# Nanobody swaps against a Bacillaceae branched-chain amino acid aminotransferase

The surface that the nanobody covered on this branched-chain amino acid aminotransferase consisted mostly of strands and neighbouring loops. It was rich in acidic side chains, with hydrophobic patches between them. All structures and binding effects described here were predicted by a model, and none was measured experimentally.

Target sequence: MERCEKETEELIKEETDDFLNQHITYLKKHKNEFIYLESKWFALIGVDAVSVEVDDVFGTYDVMLGLKLQKKYRSQIESYLDGSLKGESSYDLLFNGEDGLWDLNFTLNDHGDFDESQTMLTVYELIYDILFNLLQTVDES

Starting nanobody: EVQLVESGGGVVQPGGSLRLSCVASRIIFRYAPRAWYRQTPGNQRDWLATISRVRRKAYADSVKGRFTVSRDNAKNTVYLQMNSLRPEDTALYYCRDYRSSYWGQGTLVTVSS

Co-folded model of the target and the binder:
Amino acid sequence: MERCEKETEELIKEETDDFLNQHITYLKKHKNEFIYLESKWFALIGVDAVSVEVDDVFGTYDVMLGLKLQKKYRSQIESYLDGSLKGESSYDLLFNGEDGLWDLNFTLNDHGDFDESQTMLTVYELIYDILFNLLQTVDES
Amino acid sequence: EVQLVESGGGVVQPGGSLRLSCVASRIIFRYAPRAWYRQTPGNQRDWLATISRVRRKAYADSVKGRFTVSRDNAKNTVYLQMNSLRPEDTALYYCRDYRSSYWGQGTLVTVSS
């Protein structure tokens, strides 16, 4: 888990697992930072590099990731996200033909299981569960 | 070296419309939140509109209902659609990227008969 500077994208510090016990509100107190996450669990479900940051204007916790799914699954991906996220502007989905990945951005605050009192670990597990269930929905197309 | 390039300004009659564009030169800012400001001589820059990473939008009261912010992330571009323009909308219009402390050069909008 890496803490990074928003403006430069430079590594501030590679954190140990103890950082996972921090509340997600750490990011509200350090709005110049974002958290970069990689794990074998995300890789197994075709998720590339998860980043989390706070939006300076709207104060929401935004998640950014690459999703390894074929372009033809746009409707299934959008259907899942529309059902899972409760808001008019909860996500942005763009297929990047160069990498063969979806650029997915979504707002954690629009998910019913998100709570600002949660730790980094709980938020990380929630993100994983959201994406794992997305993958299952696409498989059932 | 983040460069923001505003365009689309010009001269228009009251009640007319213009669409401004803001192109960021670096892909790392493709999804970053962006805001529009405007400035008249001798005054501070006034905030007008902001669009988030997920297309959430906020507007200043002075432009609500007349201006619309939008984005096309494939083109690394943010837009400001300005309708029902008034002489008091005459200003230099700026785009700002929240990942950068720099401002563009601006694009001039003149509303006069």
């Amino acid at each position: 888990m890496e803490r990074c500077e928003k403006e430069t994208e430079e590594l501030i510090k590679e954190e140990t697992d103890d950082f996972l016990n921090q509340h997600i509100t750490y990011l509200k107190k350090h709005k110049n930072e974002f958290i970069y996450l990689e794990s074998k669990w995300f890789a197994l479900i075709g998720v590339d590099a998860v980043s989390v940051e706070v939006d300076d204007v709207f104060g929401t916790y935004d998640v950014m990731l690459g999703l390894k799914l074929q372009k033809k699954y746009r409707s299934q991906i959008e259907s899942y996200l529309d059902g899972s996220l409760k808001g008019e502007s909860s996500y942005d989905l763009l297929f990047n033909g160069e990498d063969g990945l979806w650029d997915l951005n979504f707002t954690l605050n629009d998910h019913g299981d998100f709570d600002e009192s949660q730790t980094m670990l709980t938020v990380y597990e929630l993100i994983y569960d959201i994406l794992f269930n997305l993958l299952q929905t696409v498989d059932e197309s | 070296e983040v460069q923001l390039v505003e365009s689309g300004g010009g001269v228009v009659q009251p009640g007319g419309s213009l669409r401004l564009s803001c192109v960021a030169s670096r892909i790392i800012f493709r999804y970053a939140p962006r805001a529009w400001y405007r400035q008249t001589p001798g005054n501070q820059r006034d905030w007008l509109a902001t669009i988030s990473r997920v297309r959430r939008k906020a507007y200043a009261d002075s432009v609500k209902g007349r201006f619309t912010v939008s984005r096309d992330n494939a083109k690394n571009t943010v837009y400001l659609q300005m309708n029902s323009l008034r002489p008091e909308d005459t200003a230099l219009y700026y785009c700002r990227d929240y990942r950068s402390s720099y401002w563009g050069q601006g694009t001039l909008v003149t509303v006069s008969s």

Numbering is sequential along each chain and follows no antibody scheme. Each mutant was compared with the parent sequence, meaning the best design up to that point.

## S101D

Binder S101, in CDR3, only grazed target E7. With aspartate there, the mutant scored far below the parent sequence and was dropped. The model could not place it reliably. Repulsion from target E7 and the acidic surface around it was a plausible cause.

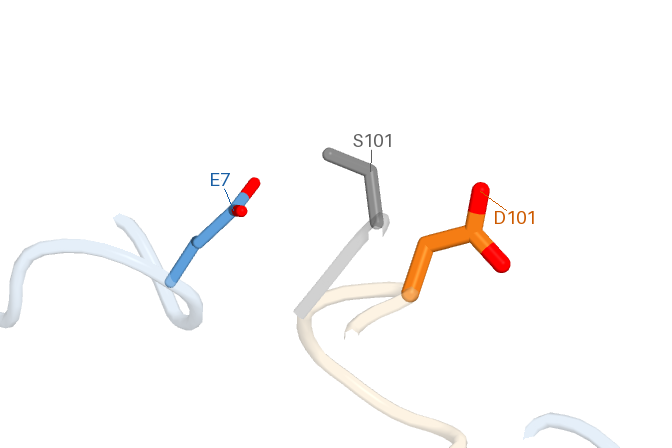
S101D is overlaid on the parent's pose near target E7, with the old side chain gray, the new one orange and the target blue. The close-ups each come from a single predicted structure, whose polar contacts are dashed; some don't hold up in repeat predictions, and the text doesn't count them.

## Y98R

Arginine replaced binder Y98, a CDR3 residue that rested against target V57. By the model, this mutant was less likely to bind, so tyrosine stayed. No dependable pose emerged. A flexible, charged side chain may have been a poor partner for the valine, even on an acidic target.

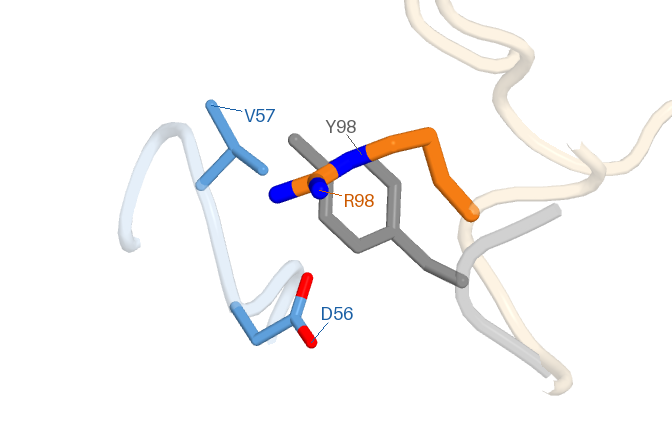
Y98R is shown with target D56 and V57.

## T50N

Binder T50, in CDR2, also lay against target V57. The swap to asparagine scored above the parent sequence and was carried forward. N50 kept that contact, and binder R53 gained one with target D62. A small adjustment of CDR2 may have helped, since position 50 itself found no new partner.

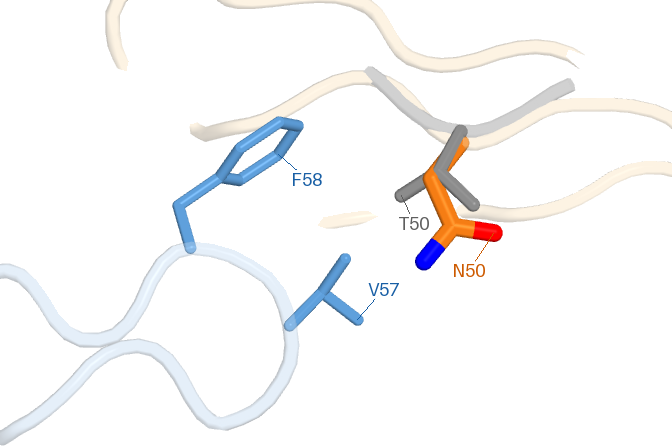
T50N is shown with target V57 and F58.

## Y31L

In CDR1, binder Y31 touched target L94 and D103 and hydrogen-bonded to the latter. Leucine made binding far less likely in the model and was not kept. The mutant had no trustworthy pose to interpret. Being branched, with neither a flat ring nor a polar tip, leucine perhaps fitted this partly polar patch badly.

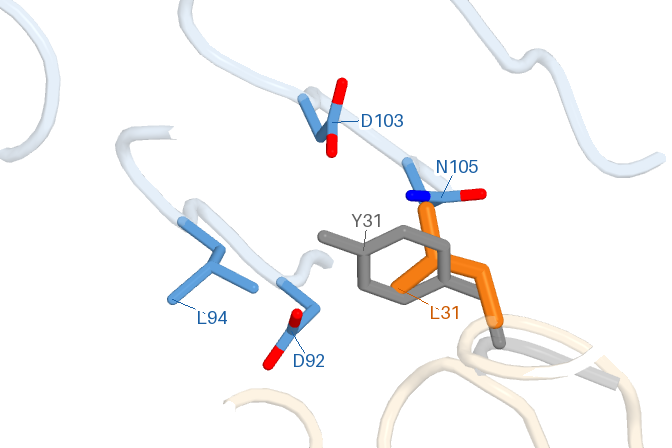
Y31L appears beside target D92, L94, D103 and N105.

## V54M

Binder V54, in CDR2, sat against target S89, S90, Y91 and N105. The methionine mutant scored below the parent sequence, which kept its valine. M54 left target S90, reached D62, F106 and T107, and made a backbone hydrogen bond to S89. Elsewhere, binder N50 gained target F58, while binder R99 lost its hold on target K6. The longer side chain may have shifted the nanobody at the expense of CDR3.

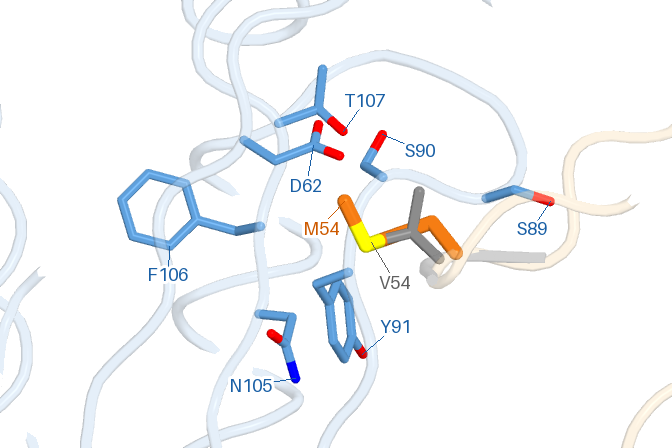
V54M is drawn among target D62, S89, S90, Y91, N105, F106 and T107.

## Y98W

In the parent sequence at this stage, binder Y98 only brushed target D56. Tryptophan lowered the predicted likelihood of binding and was set aside. W98 did lie against target V57, so the contacts did not explain the loss. The larger ring may have been harder to accommodate.

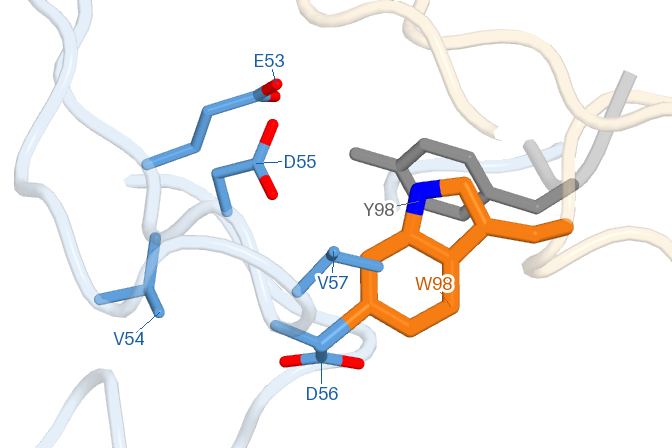
Y98W is shown along target residues E53 to V57.

## Y31L+R55G

Binder Y31 contacted target L94 and D103, while binder R55, in CDR2, formed a salt bridge with target D92. Swapped together for leucine and glycine, they gave a mutant that scored far below the parent sequence and was discarded. Its placement was uncertain. Y31L alone had already caused a large drop, so the cost of removing the salt bridge could not be separated out.

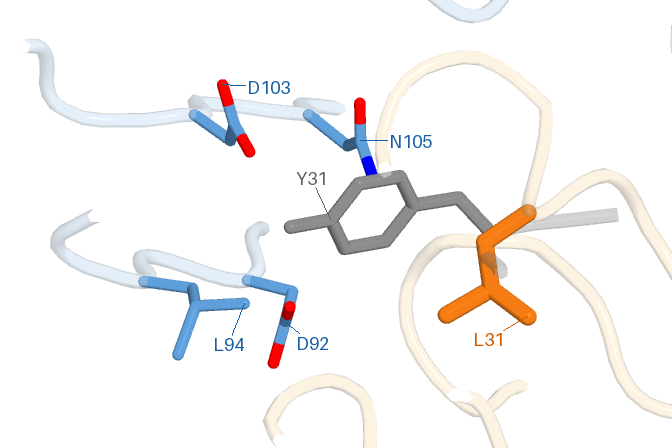
The Y31L swap of this pair is shown with target D92, L94, D103 and N105.

## A58E

Binder A58, in CDR2, touched the ring of target F58. With glutamate, the nanobody was more likely to bind, by the model, and A58E joined T50N in the parent sequence. E58 still met the ring, and binder N50 now did too, although binder Y31 lost target L94. Glutamate's methylene groups may have covered the ring while its charge stayed in solvent; no new salt bridge appeared.

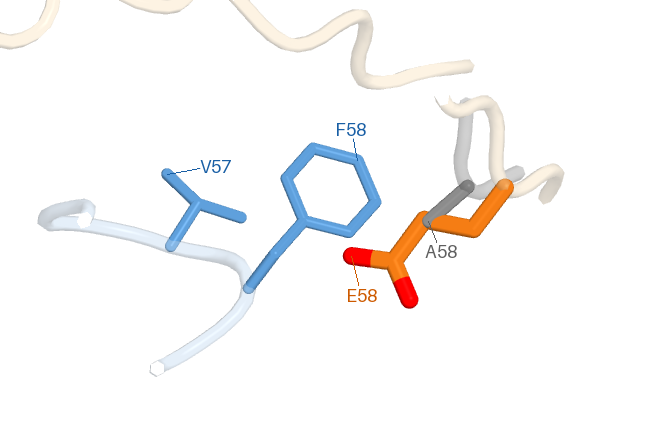
A58E appears next to target V57 and F58.

## K57T+R99H

Binder K57, in CDR2, made only glancing contact with target F58, and binder R99, in CDR3, touched target K6 and formed a salt bridge with target E53. The mutant with threonine and histidine scored above the parent sequence, and both swaps were kept. T57 remained marginal. H99 still touched K6 and hydrogen-bonded to E53, and binder Y98 settled against target D56. A compact histidine may have seated CDR3 better, but neither swap was tested alone.

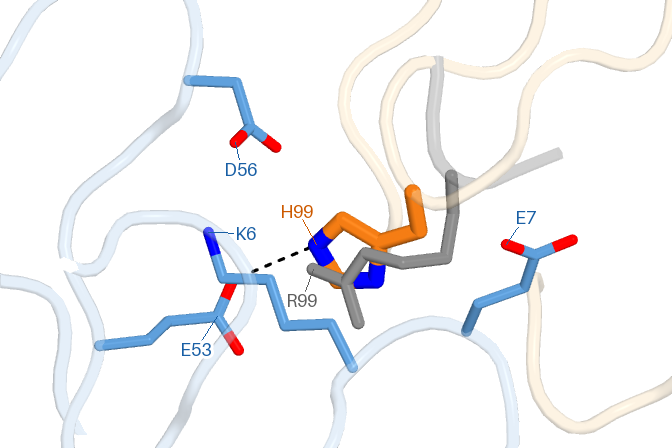
The R99H swap is shown with target K6, E7, E53 and D56.

## Y31E

Binder Y31 now lay against target M64, D103 and N105, still hydrogen-bonded to D103. Glutamate scored about level with the parent sequence and was not adopted. E31 only skimmed M64, but binder R30 gained a hydrogen bond to the backbone of target K6, a salt bridge with target E9 and contact with target F34. Binder R53 lost its hydrogen bond to target N105, and binder S100 lost target E7. A rearranged CDR1 seemed to offset the losses.

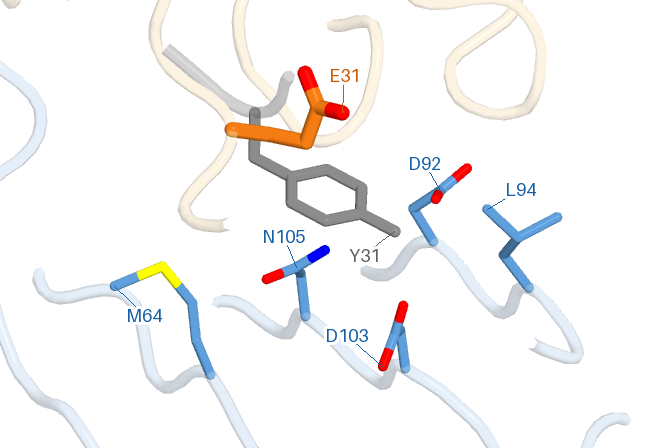
Y31E is drawn with target M64, D92, L94, D103 and N105.

## I28K+R56N

Binder I28, in CDR1, leaned on target E9, while binder R56, in CDR2, lay against target F58 and paired with target D110. By the model, the lysine and asparagine mutant was far less likely to bind, and the parent sequence stood. No reliable complex was predicted. Asparagine lacks the reach and charge for the D110 salt bridge, a plausible cause, though the lysine could also have contributed.

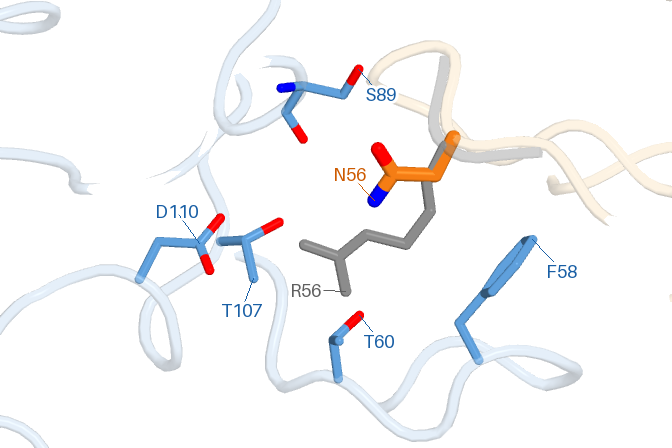
R56N is overlaid on the parent's pose with target F58, T60, S89, T107 and D110.

## I28V+R53L

Binder I28 touched target E9, and binder R53, in CDR2, formed a salt bridge with target E53, contacted target D62 and hydrogen-bonded to target N105. Valine and leucine together scored below the parent sequence and were dropped. V28 had no consistent partner, and L53 touched D62 and N105 without the polar bonds. Binder R30 took up a salt bridge with E53 and reached target F34 and S51, but binder Y31 lost target M64 and N105, and binder S100 lost target E7. R30 may have only partly replaced the missing arginine, though the two swaps were not separated.

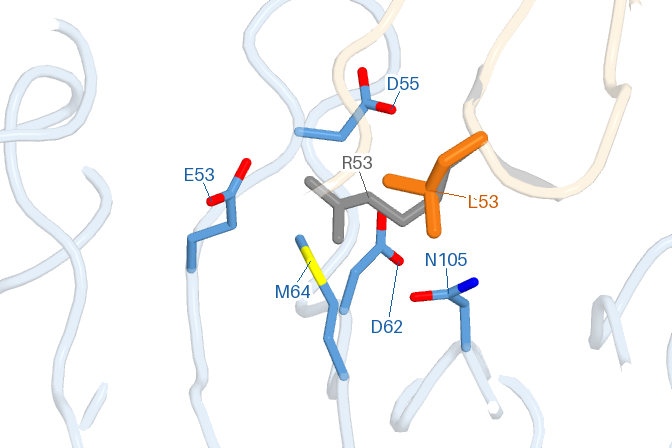
The R53L swap appears among target E53, D55, D62, M64 and N105.

## I28S+V54T

Serine replaced binder I28, which touched target E9, and threonine replaced binder V54, which touched target S89, S90, Y91 and N105. The predicted likelihood of binding hardly moved, and neither swap was kept. S28 had only faint contact with E9, while T54 hydrogen-bonded to the S89 backbone and retained the other neighbours. Threonine's valine-like shape probably preserved the fit, although opposing effects could have cancelled.

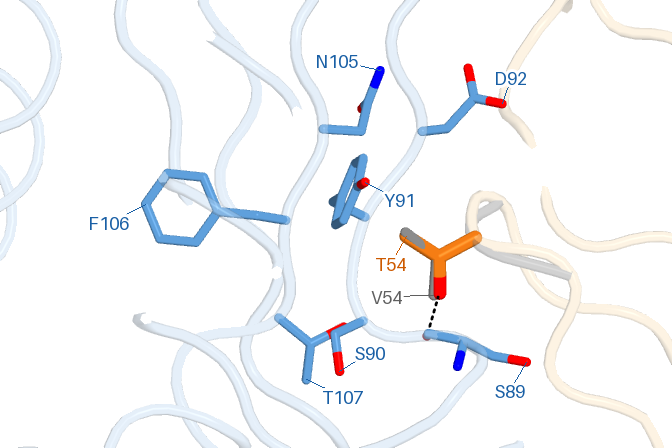
The V54T swap is shown with target S89 to D92 and N105 to T107.

## Y31F+Y98T

Binder Y31 contacted target M64, D103 and N105, and binder Y98 covered target D56 and V57. With phenylalanine and threonine in their places, the mutant scored far below the parent sequence and was discarded. F31 touched target L94, D103 and N105 without the hydrogen bond, and T98 kept only V57. Binder R53 gained target M64, and binder Y102 gained target E7. Either the lost hydroxyl at 31 or the lost ring at 98 could have mattered.

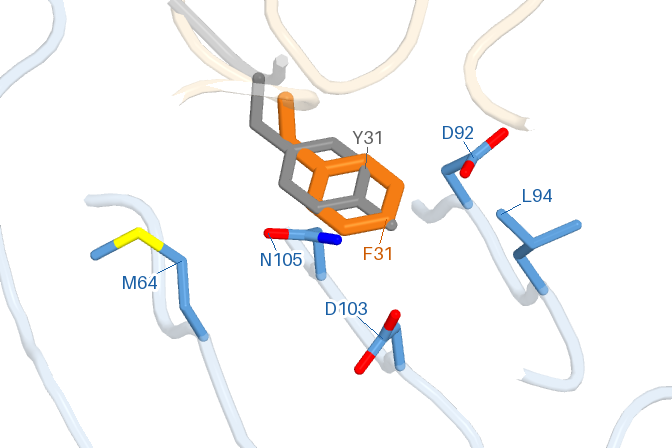
The Y31F swap of this pair is drawn with target M64, D92, L94, D103 and N105.

## Y31F

This swap removed only the hydroxyl of binder Y31, which touched target M64 and N105 and hydrogen-bonded to target D103. The mutant scored about the same as the parent sequence, and tyrosine was retained. F31 moved to target L94, binder F29 took over M64 and D103, and binder R30 formed a salt bridge with target E9. Binder I28 lost E9, binder S100 lost target E7, and binder R53 lost its hydrogen bond to N105. CDR1 again appeared to compensate, which pointed to Y98T, alone or in combination, as the source of the preceding drop.

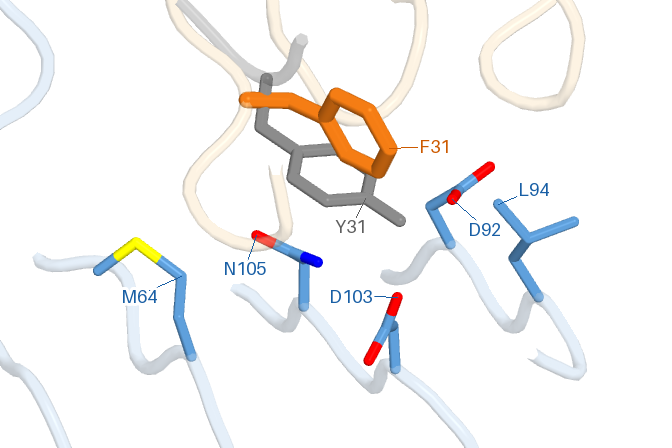
Y31F alone is shown with target M64, D92, L94, D103 and N105.

## T50N+K57T+A58E+R99H

The best design carried these four swaps. It scored far above the starting nanobody, and its interface was predicted with moderate confidence.

Final sequence: EVQLVESGGGVVQPGGSLRLSCVASRIIFRYAPRAWYRQTPGNQRDWLANISRVRRTEYADSVKGRFTVSRDNAKNTVYLQMNSLRPEDTALYYCRDYHSSYWGQGTLVTVSS

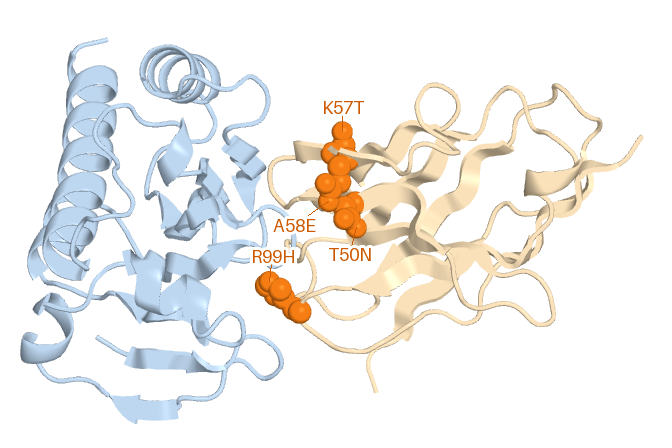
The final complex is shown with the target pale blue, the binder pale orange and the changed side chains as orange spheres.

## What the predictions favored

CDR2 carried much of the modelled interface. Binder R53, R55 and R56 paired with target E53, D92 and D110, and mutants lacking any of these arginines scored lower, though each included a second swap. Binder position 54 suited a compact, branched side chain, valine or possibly threonine. Around target V57 and F58, the predictions favored binder N50 and E58.

In CDR3, they favored tyrosine at binder position 98, against target D56 and V57, and histidine at 99, near target K6 and E53, the latter tested only alongside T57. CDR1 was more adaptable: binder position 31 accepted tyrosine, phenylalanine or glutamate, apparently with help from its neighbours.

The predictions argued against leucine at binder position 31, methionine at 54, aspartate at 101, and arginine, tryptophan or probably threonine at 98. Charge had to be judged site by site on this acidic surface, since an added acid scored higher beside target F58 and far lower beside target E7.